A tryptophan, the only one in the target's sequence, sat toward one end of a long, mostly helical site on the polar flagellar rod protein FlaI of Vibrio caribbeanicus. Along this site lay a two-helix minibinder of 64 residues.

Target sequence: MHSTNDYRILIASLCDLDQLITSLLEQDEINVEEIVYQVDKREQILLCLTEIVRNYPEAVDQTQWEKAIERTHSICTLMSNRTSEFESLLRKVHHGKRSVQQYQKFL

Starting binder: MSRKKIEEFLEKDAEMWKALRKIVEESAKQSTSSEAAKYYKKLAGWLDERRKEVEAFIEKLKKK

The predicted pose of the binder on its target:
Amino acid sequence: MHSTNDYRILIASLCDLDQLITSLLEQDEINVEEIVYQVDKREQILLCLTEIVRNYPEAVDQTQWEKAIERTHSICTLMSNRTSEFESLLRKVHHGKRSVQQYQKFL
Amino acid sequence: MSRKKIEEFLEKDAEMWKALRKIVEESAKQSTSSEAAKYYKKLAGWLDERRKEVEAFIEKLKKK
Repeated sequence: MHSTNDYRILIASLCDLDQLITSLLEQDEINVEEIVYQVDKREQILLCLTEIVRNYPEAVDQTQWEKAIERTHSICTLMSNRTSEFESLLRKVHHGKRSVQQYQKFL
Repeated sequence: MSRKKIEEFLEKDAEMWKALRKIVEESAKQSTSSEAAKYYKKLAGWLDERRKEVEAFIEKLKKK
């Protein structure tokens, strides 16, 4: 029963954190420092949840767990979209005046 | 935005893909269905390739 209560607290915290991280990633200009901080907190929660899933699978609500996987993938996708934007921005800077087709490949 | 902040973000991007792979792998281990376990293992492999792509980009930025 202690493990079931720990699961319920942690999965709710993860969900709240996922909503916050999603909103941060959806801003036009993202606050990288805040996102890094919240993702670090998320990792700590997720490590604890993963131990519960491994050692006390009977405490896990499978629907909630599957939704947590889905939210994790959604956040990964949002972060990778921002990564692609940063990559594109870096290419434009290396183009000089923009119309010069010079790709430095970060080089 | 500074290059150092971009690098920090990319490192967290890679860490998030790694986190997703880990929870998908745990779901594969807990699965009682051979079909579900195969699906989760295949998905974990694909997710690890995403992580590697982000890490490769980070490495290029650091080498400059």

All structures and binding changes described here were computed rather than measured. Each mutant was built from, and compared with, the best design so far, called the reference.

Once aspartate was introduced in place of the binder's Ala19 and arginine in place of Lys22, predicted binding became far weaker. Both sat in the first helix. Ala19 had only grazed the target's Glu43 and Leu46; aspartate rested against Leu46 but brought its negative charge near Glu43, a plausible source of repulsion. Arg22 gained a contact with the target's Thr50, while the binder's Asp13 lost a hydrogen bond to the target's Ser80.

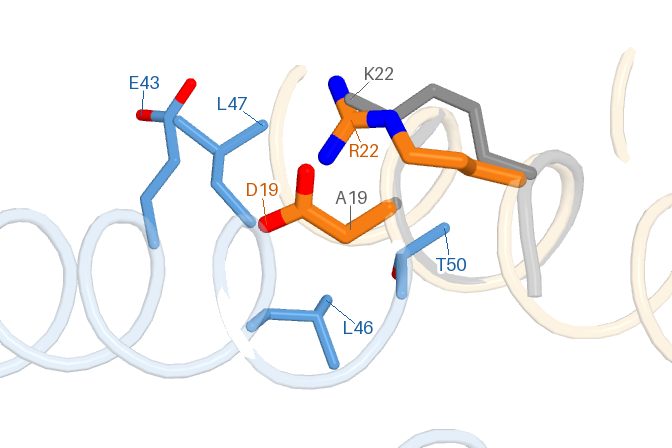
Aspartate in place of Ala19 and arginine in place of Lys22 (old side chains gray, new orange), with the target's Glu43, Leu46 and Thr50 in blue. The close-ups each come from a single predicted structure, whose polar contacts are dashed; some don't hold up in repeat predictions, and the text doesn't count them.

The next mutant carried methionine in place of Asp13, glutamate in place of Leu20, tyrosine in place of Phe57 and isoleucine in place of Leu61, and the computed verdict was strongly destabilizing for binding. No reliable bound arrangement emerged. Leu20 had covered the target's Thr72, His73 and Cys76, where burying a charge was probably costly, although no substitution was tested separately.

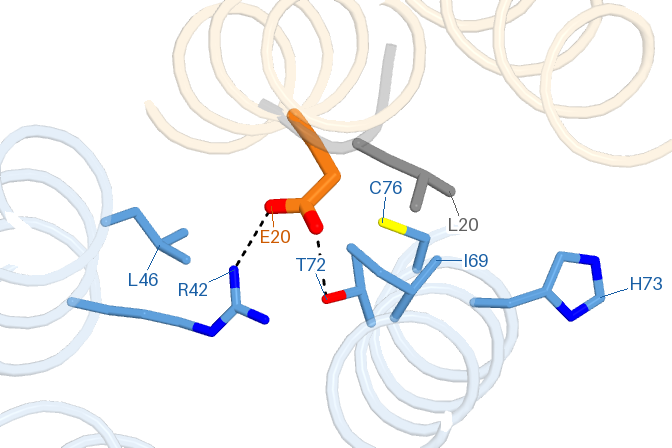
Glutamate in place of Leu20, with the target's Thr72, His73 and Cys76.

Modelling suggested that proline in place of Phe9, glutamate in place of Lys12, leucine in place of Met16 and arginine in place of Glu26 greatly hindered recognition. The binder's position became uncertain. Phe9 had filled a pocket lined by the target's Leu25, Ile30, Val32, Ile35, Met79, Arg82 and Phe86, a poor match for small, helix-breaking proline. The charge reversals also replaced the salt-bridge partners of the target's Asp40 and Arg54.

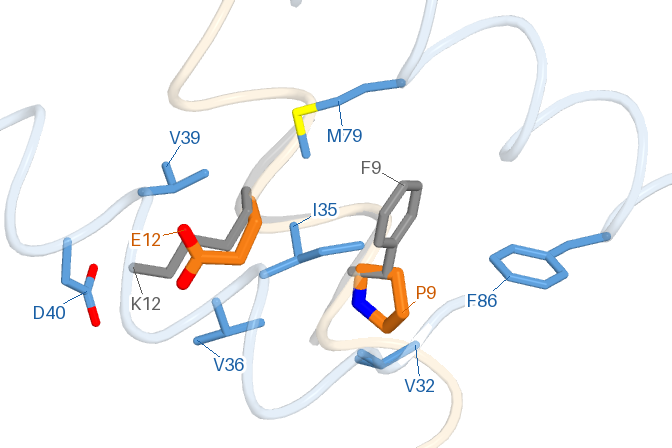
Proline in place of Phe9 and glutamate in place of Lys12, overlaid on the reference pose beside the target's Val32, Asp40 and Phe86.

With asparagine in place of Met16 and lysine in place of Leu20, the mutant was predicted to bind far less strongly than the reference. It could not be placed with confidence. Met16 had nestled among the target's Val39, Arg42, Ile75, Cys76 and Met79, so making both it and Leu20 polar probably undermined the hydrophobic middle of the interface.

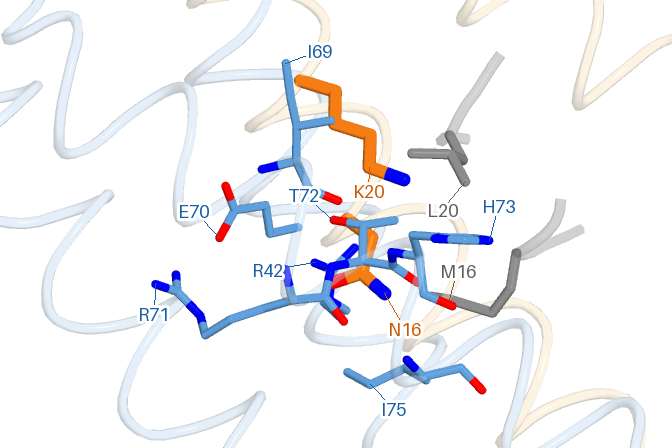
Asparagine in place of Met16 and lysine in place of Leu20, overlaid on the reference pose beside the target's Arg42, Thr72 and Ile75.

Given glutamine in place of Lys5 and leucine in place of Ala19, predicted binding dropped sharply. The salt bridge from Lys5 to the target's Glu33 gave way to a glancing contact. Leu19 pressed against the target's Glu43 and Leu46, and the binder shifted. Both larger residues tried at position 19 accompanied losses, which suggested limited room, though neither was tested alone.

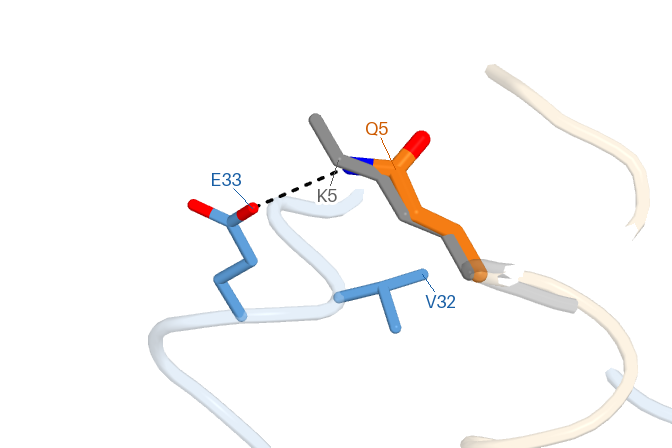
Glutamine in place of Lys5, with the target's Val32 and Glu33.

Once it had threonine in place of Phe9, aspartate in place of Ser27, histidine in place of Tyr40 and phenylalanine in place of Leu61, the design became a far weaker predicted binder. No dependable complex emerged. Threonine was probably too small for the Phe9 pocket, and the hydrogen bond from Ser27 to the target's tryptophan, Trp65, was also at stake.

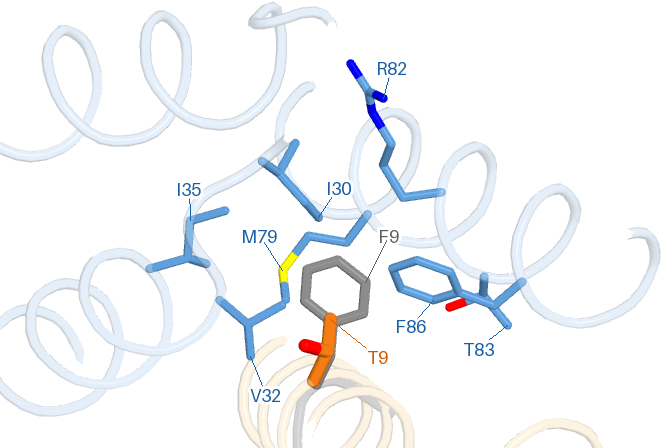
Threonine in place of Phe9, overlaid on the reference pose beside the target's Ile35, Met79 and Phe86.

For asparagine in place of Asp13 and aspartate in place of Ile23, the computed verdict was a large loss of binding. How this mutant would dock was unclear. Ile23 had lain against the target's Leu46, Trp65, Ile69 and Thr72, a largely nonpolar patch unlikely to repay the cost of stripping water from a carboxylate.

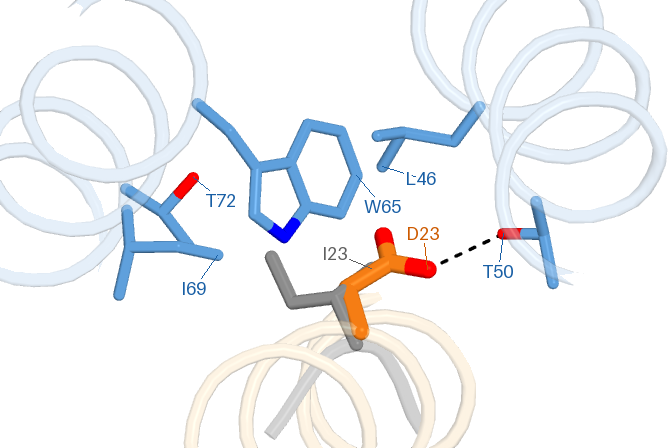
Aspartate in place of Ile23, with the target's Leu46, Trp65 and Ile69.

The model suggested that aspartate in place of Phe9, leucine in place of Met16, alanine in place of Leu20 and methionine in place of Leu61 severely hindered recognition. It gave no trustworthy placement. A charge in the Phe9 pocket and a shortened side chain at position 20 were both plausible causes. The starting design remained the reference.

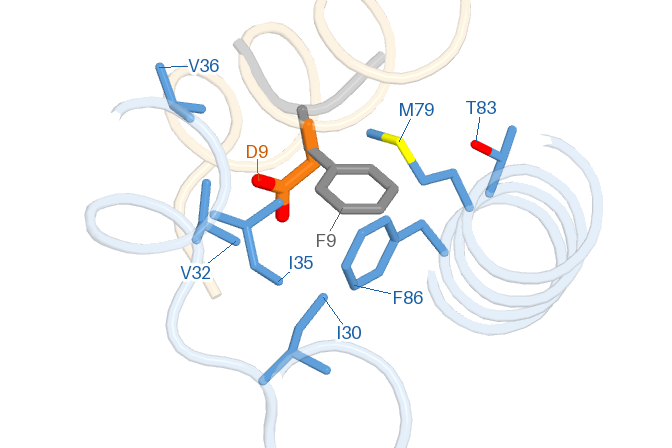
Aspartate in place of Phe9, overlaid on the reference pose beside the target's Val32, Ile35 and Phe86.

With leucine in place of Asp13, the mutant was predicted to bind more strongly, and it became the reference. Aspartate had touched the target's Met79 and hydrogen-bonded to Ser80 and Thr83; leucine lay against Cys76, Met79 and Ser80. The binder's Trp17 also lost its hydrogen bond to Ser80. Nonpolar packing beside the sulfur-bearing side chains apparently outweighed these bonds, perhaps because buried polar groups must first give up their bonds to water.

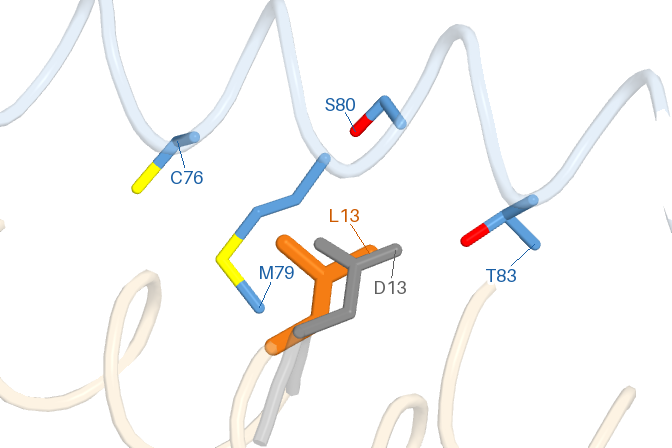
Leucine in place of Asp13, with the target's Cys76, Met79, Ser80 and Thr83.

Given phenylalanine in place of Val24 and arginine in place of Lys64, computed binding fell steeply. Both firmed up marginal contacts, Phe24 meeting the target's Ile69 and Thr72, and the terminal Arg64 meeting its His94. However, the binder moved, and Phe9 lost the target's Leu25, Ile30 and Arg82. The added bulk may have loosened this anchor.

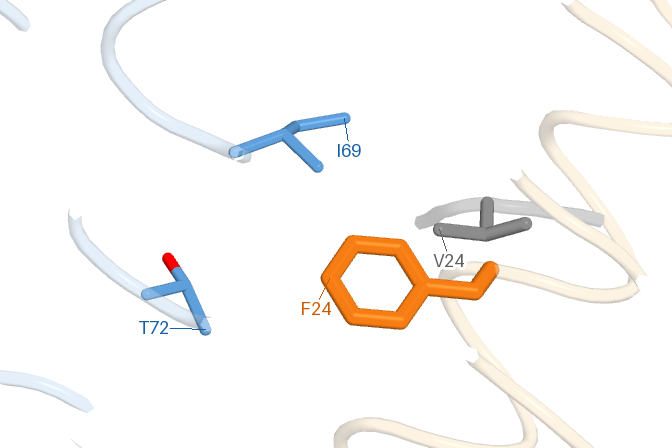
Phenylalanine in place of Val24, with the target's Ile69 and Thr72.

Once leucines stood in place of Lys5 and Glu8, predicted binding was neither clearly tighter nor weaker, and the pair was not kept. Leu5 met the target's Val32 and Glu33, and Leu8 its Val36. This packing may have offset the lost salt bridge to Glu33 and losses elsewhere, including Ser27's hydrogen bond to the target's Trp65.

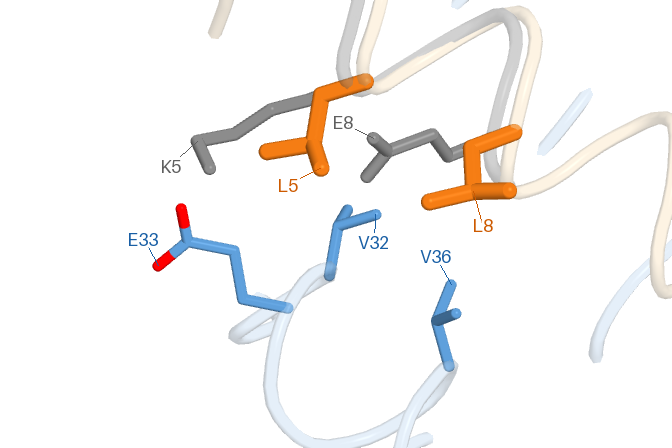
Leucines in place of Lys5 and Glu8, with the target's Val32, Glu33 and Val36.

For lysine in place of Glu15, the computed verdict was roughly neutral, and the reference stood. Glutamate had sat near the like-charged Asp40 of the target. Lysine removed that pairing but only brushed the target's Glu43, forming no salt bridge, and the binder's Ser27 again lost its hydrogen bond.

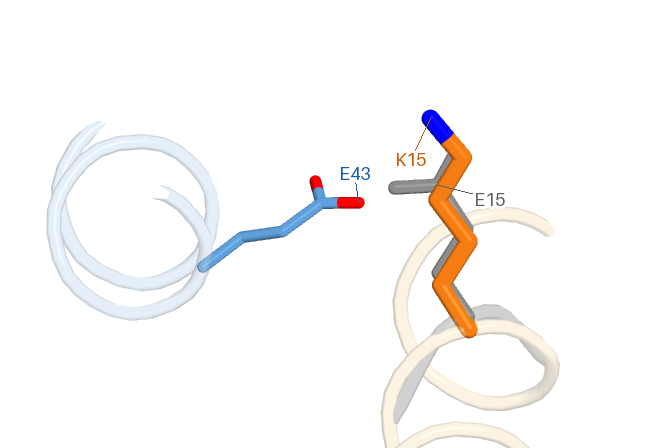
Lysine in place of Glu15, with the target's Glu43.

Modelling suggested that phenylalanine in place of Ile23 greatly hindered recognition. The ring touched the same target residues as isoleucine, Leu46, Trp65 and Ile69. Despite some new contacts elsewhere, the distant Phe9 lost the target's Leu25, Met79 and Arg82. As with Phe24, a rigid ring here seemed to disturb the fit farther along the helix.

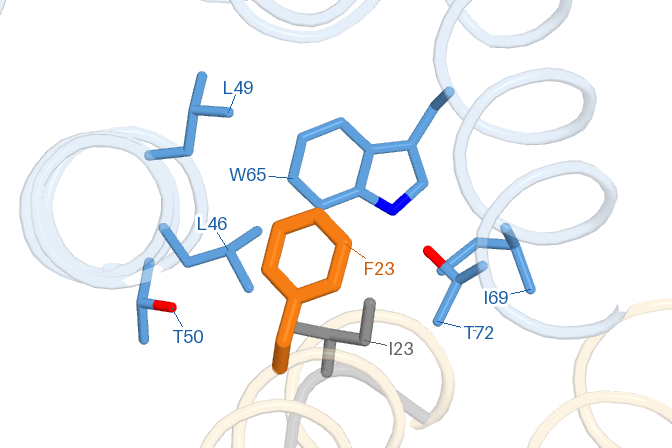
Phenylalanine in place of Ile23, with the target's Leu46, Trp65 and Ile69.

With leucine in place of Phe57 and glutamate in place of Leu61, the mutant was expected to bind far less strongly than the reference. Both lay in the second helix. Leu57 kept the target's Glu87 but no longer reached Thr83, and Glu61 scarcely met the target's Leu90, which leucine had covered. This flanking hydrophobic support appeared to matter.

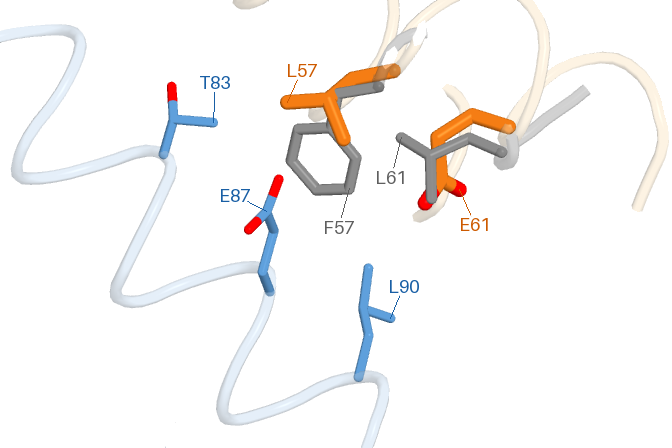
Leucine in place of Phe57 and glutamate in place of Leu61, with the target's Thr83, Glu87 and Leu90.

Given alanine in place of Lys12 and lysine in place of Glu15, predicted binding rose, and both joined Leu13 in the reference. Lys12 had lain across the target's Val36 and Val39 and paired with Asp40. Alanine kept the Val39 contact while Lys15 took over the salt bridge. Since Lys15 alone had been neutral, the gain seemed to require Ala12, perhaps because it freed Asp40 for a better-placed partner.

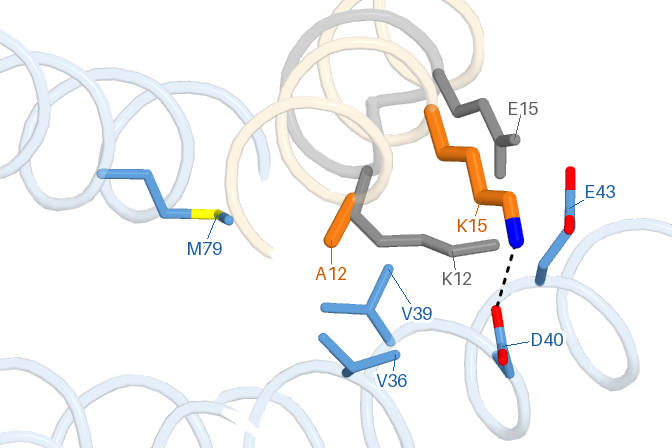
Alanine in place of Lys12 and lysine in place of Glu15, with the target's Val36, Val39 and Asp40.

Once proline was introduced in place of Met1, isoleucine in place of Arg3, and methionines in place of Ile23 and Gln30, the design became a tighter predicted binder, and all four were kept. Met23 retained isoleucine's partners and added the target's Ala68 and Thr72, perhaps flexing where phenylalanine could not. Gln30 had skimmed the target's Val53 and Pro57, whereas Met30 settled against both, plus Val60, Gln62 and Trp65. At the other end, Pro1 kept only the target's Phe86, and Ile3 hardly reached its Leu90. The contacts pointed toward the methionines, but no substitution was isolated.

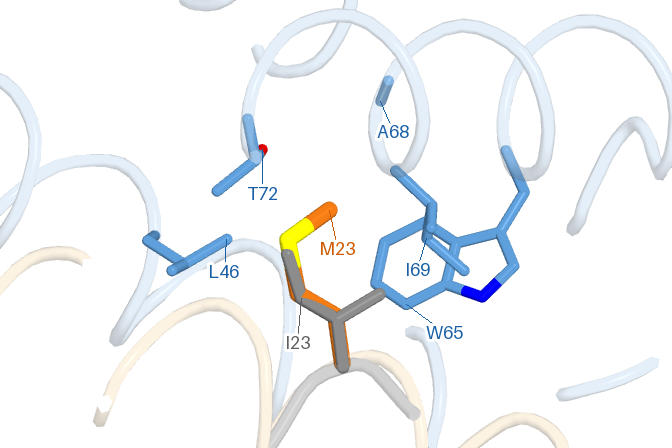
Methionine in place of Ile23, with the target's Leu46, Trp65, Ala68, Ile69 and Thr72.

This mutant was the best design overall, with a confidently modelled interface and far better predicted binding than the start.

Final binder: PSIKKIEEFLEALAKMWKALRKMVEESAKMSTSSEAAKYYKKLAGWLDERRKEVEAFIEKLKKK

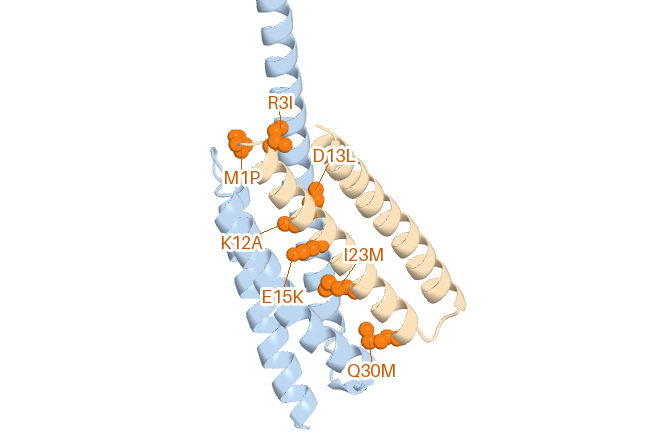
The final complex, with the target pale blue, the binder pale orange and side chains that differ from the start as orange spheres.

The predictions favored a long hydrophobic stripe on the binder's first helix: an aromatic Phe9 in the pocket by the target's Phe86, nonpolar Leu13, Met16, Trp17 and Leu20 through the middle, and flexible Met23 and Met30 around the target's Trp65. On the second helix, they favored keeping Phe57 and Leu61. Charge suited the edge, where Lys5 paired with the target's Glu33 and Lys15, beside a small Ala12, with its Asp40. Mostly on the evidence of combined substitutions, the predictions disfavored polar or charged residues within the stripe, proline at position 9, larger side chains at 19 and aromatic rings at 23 or 24.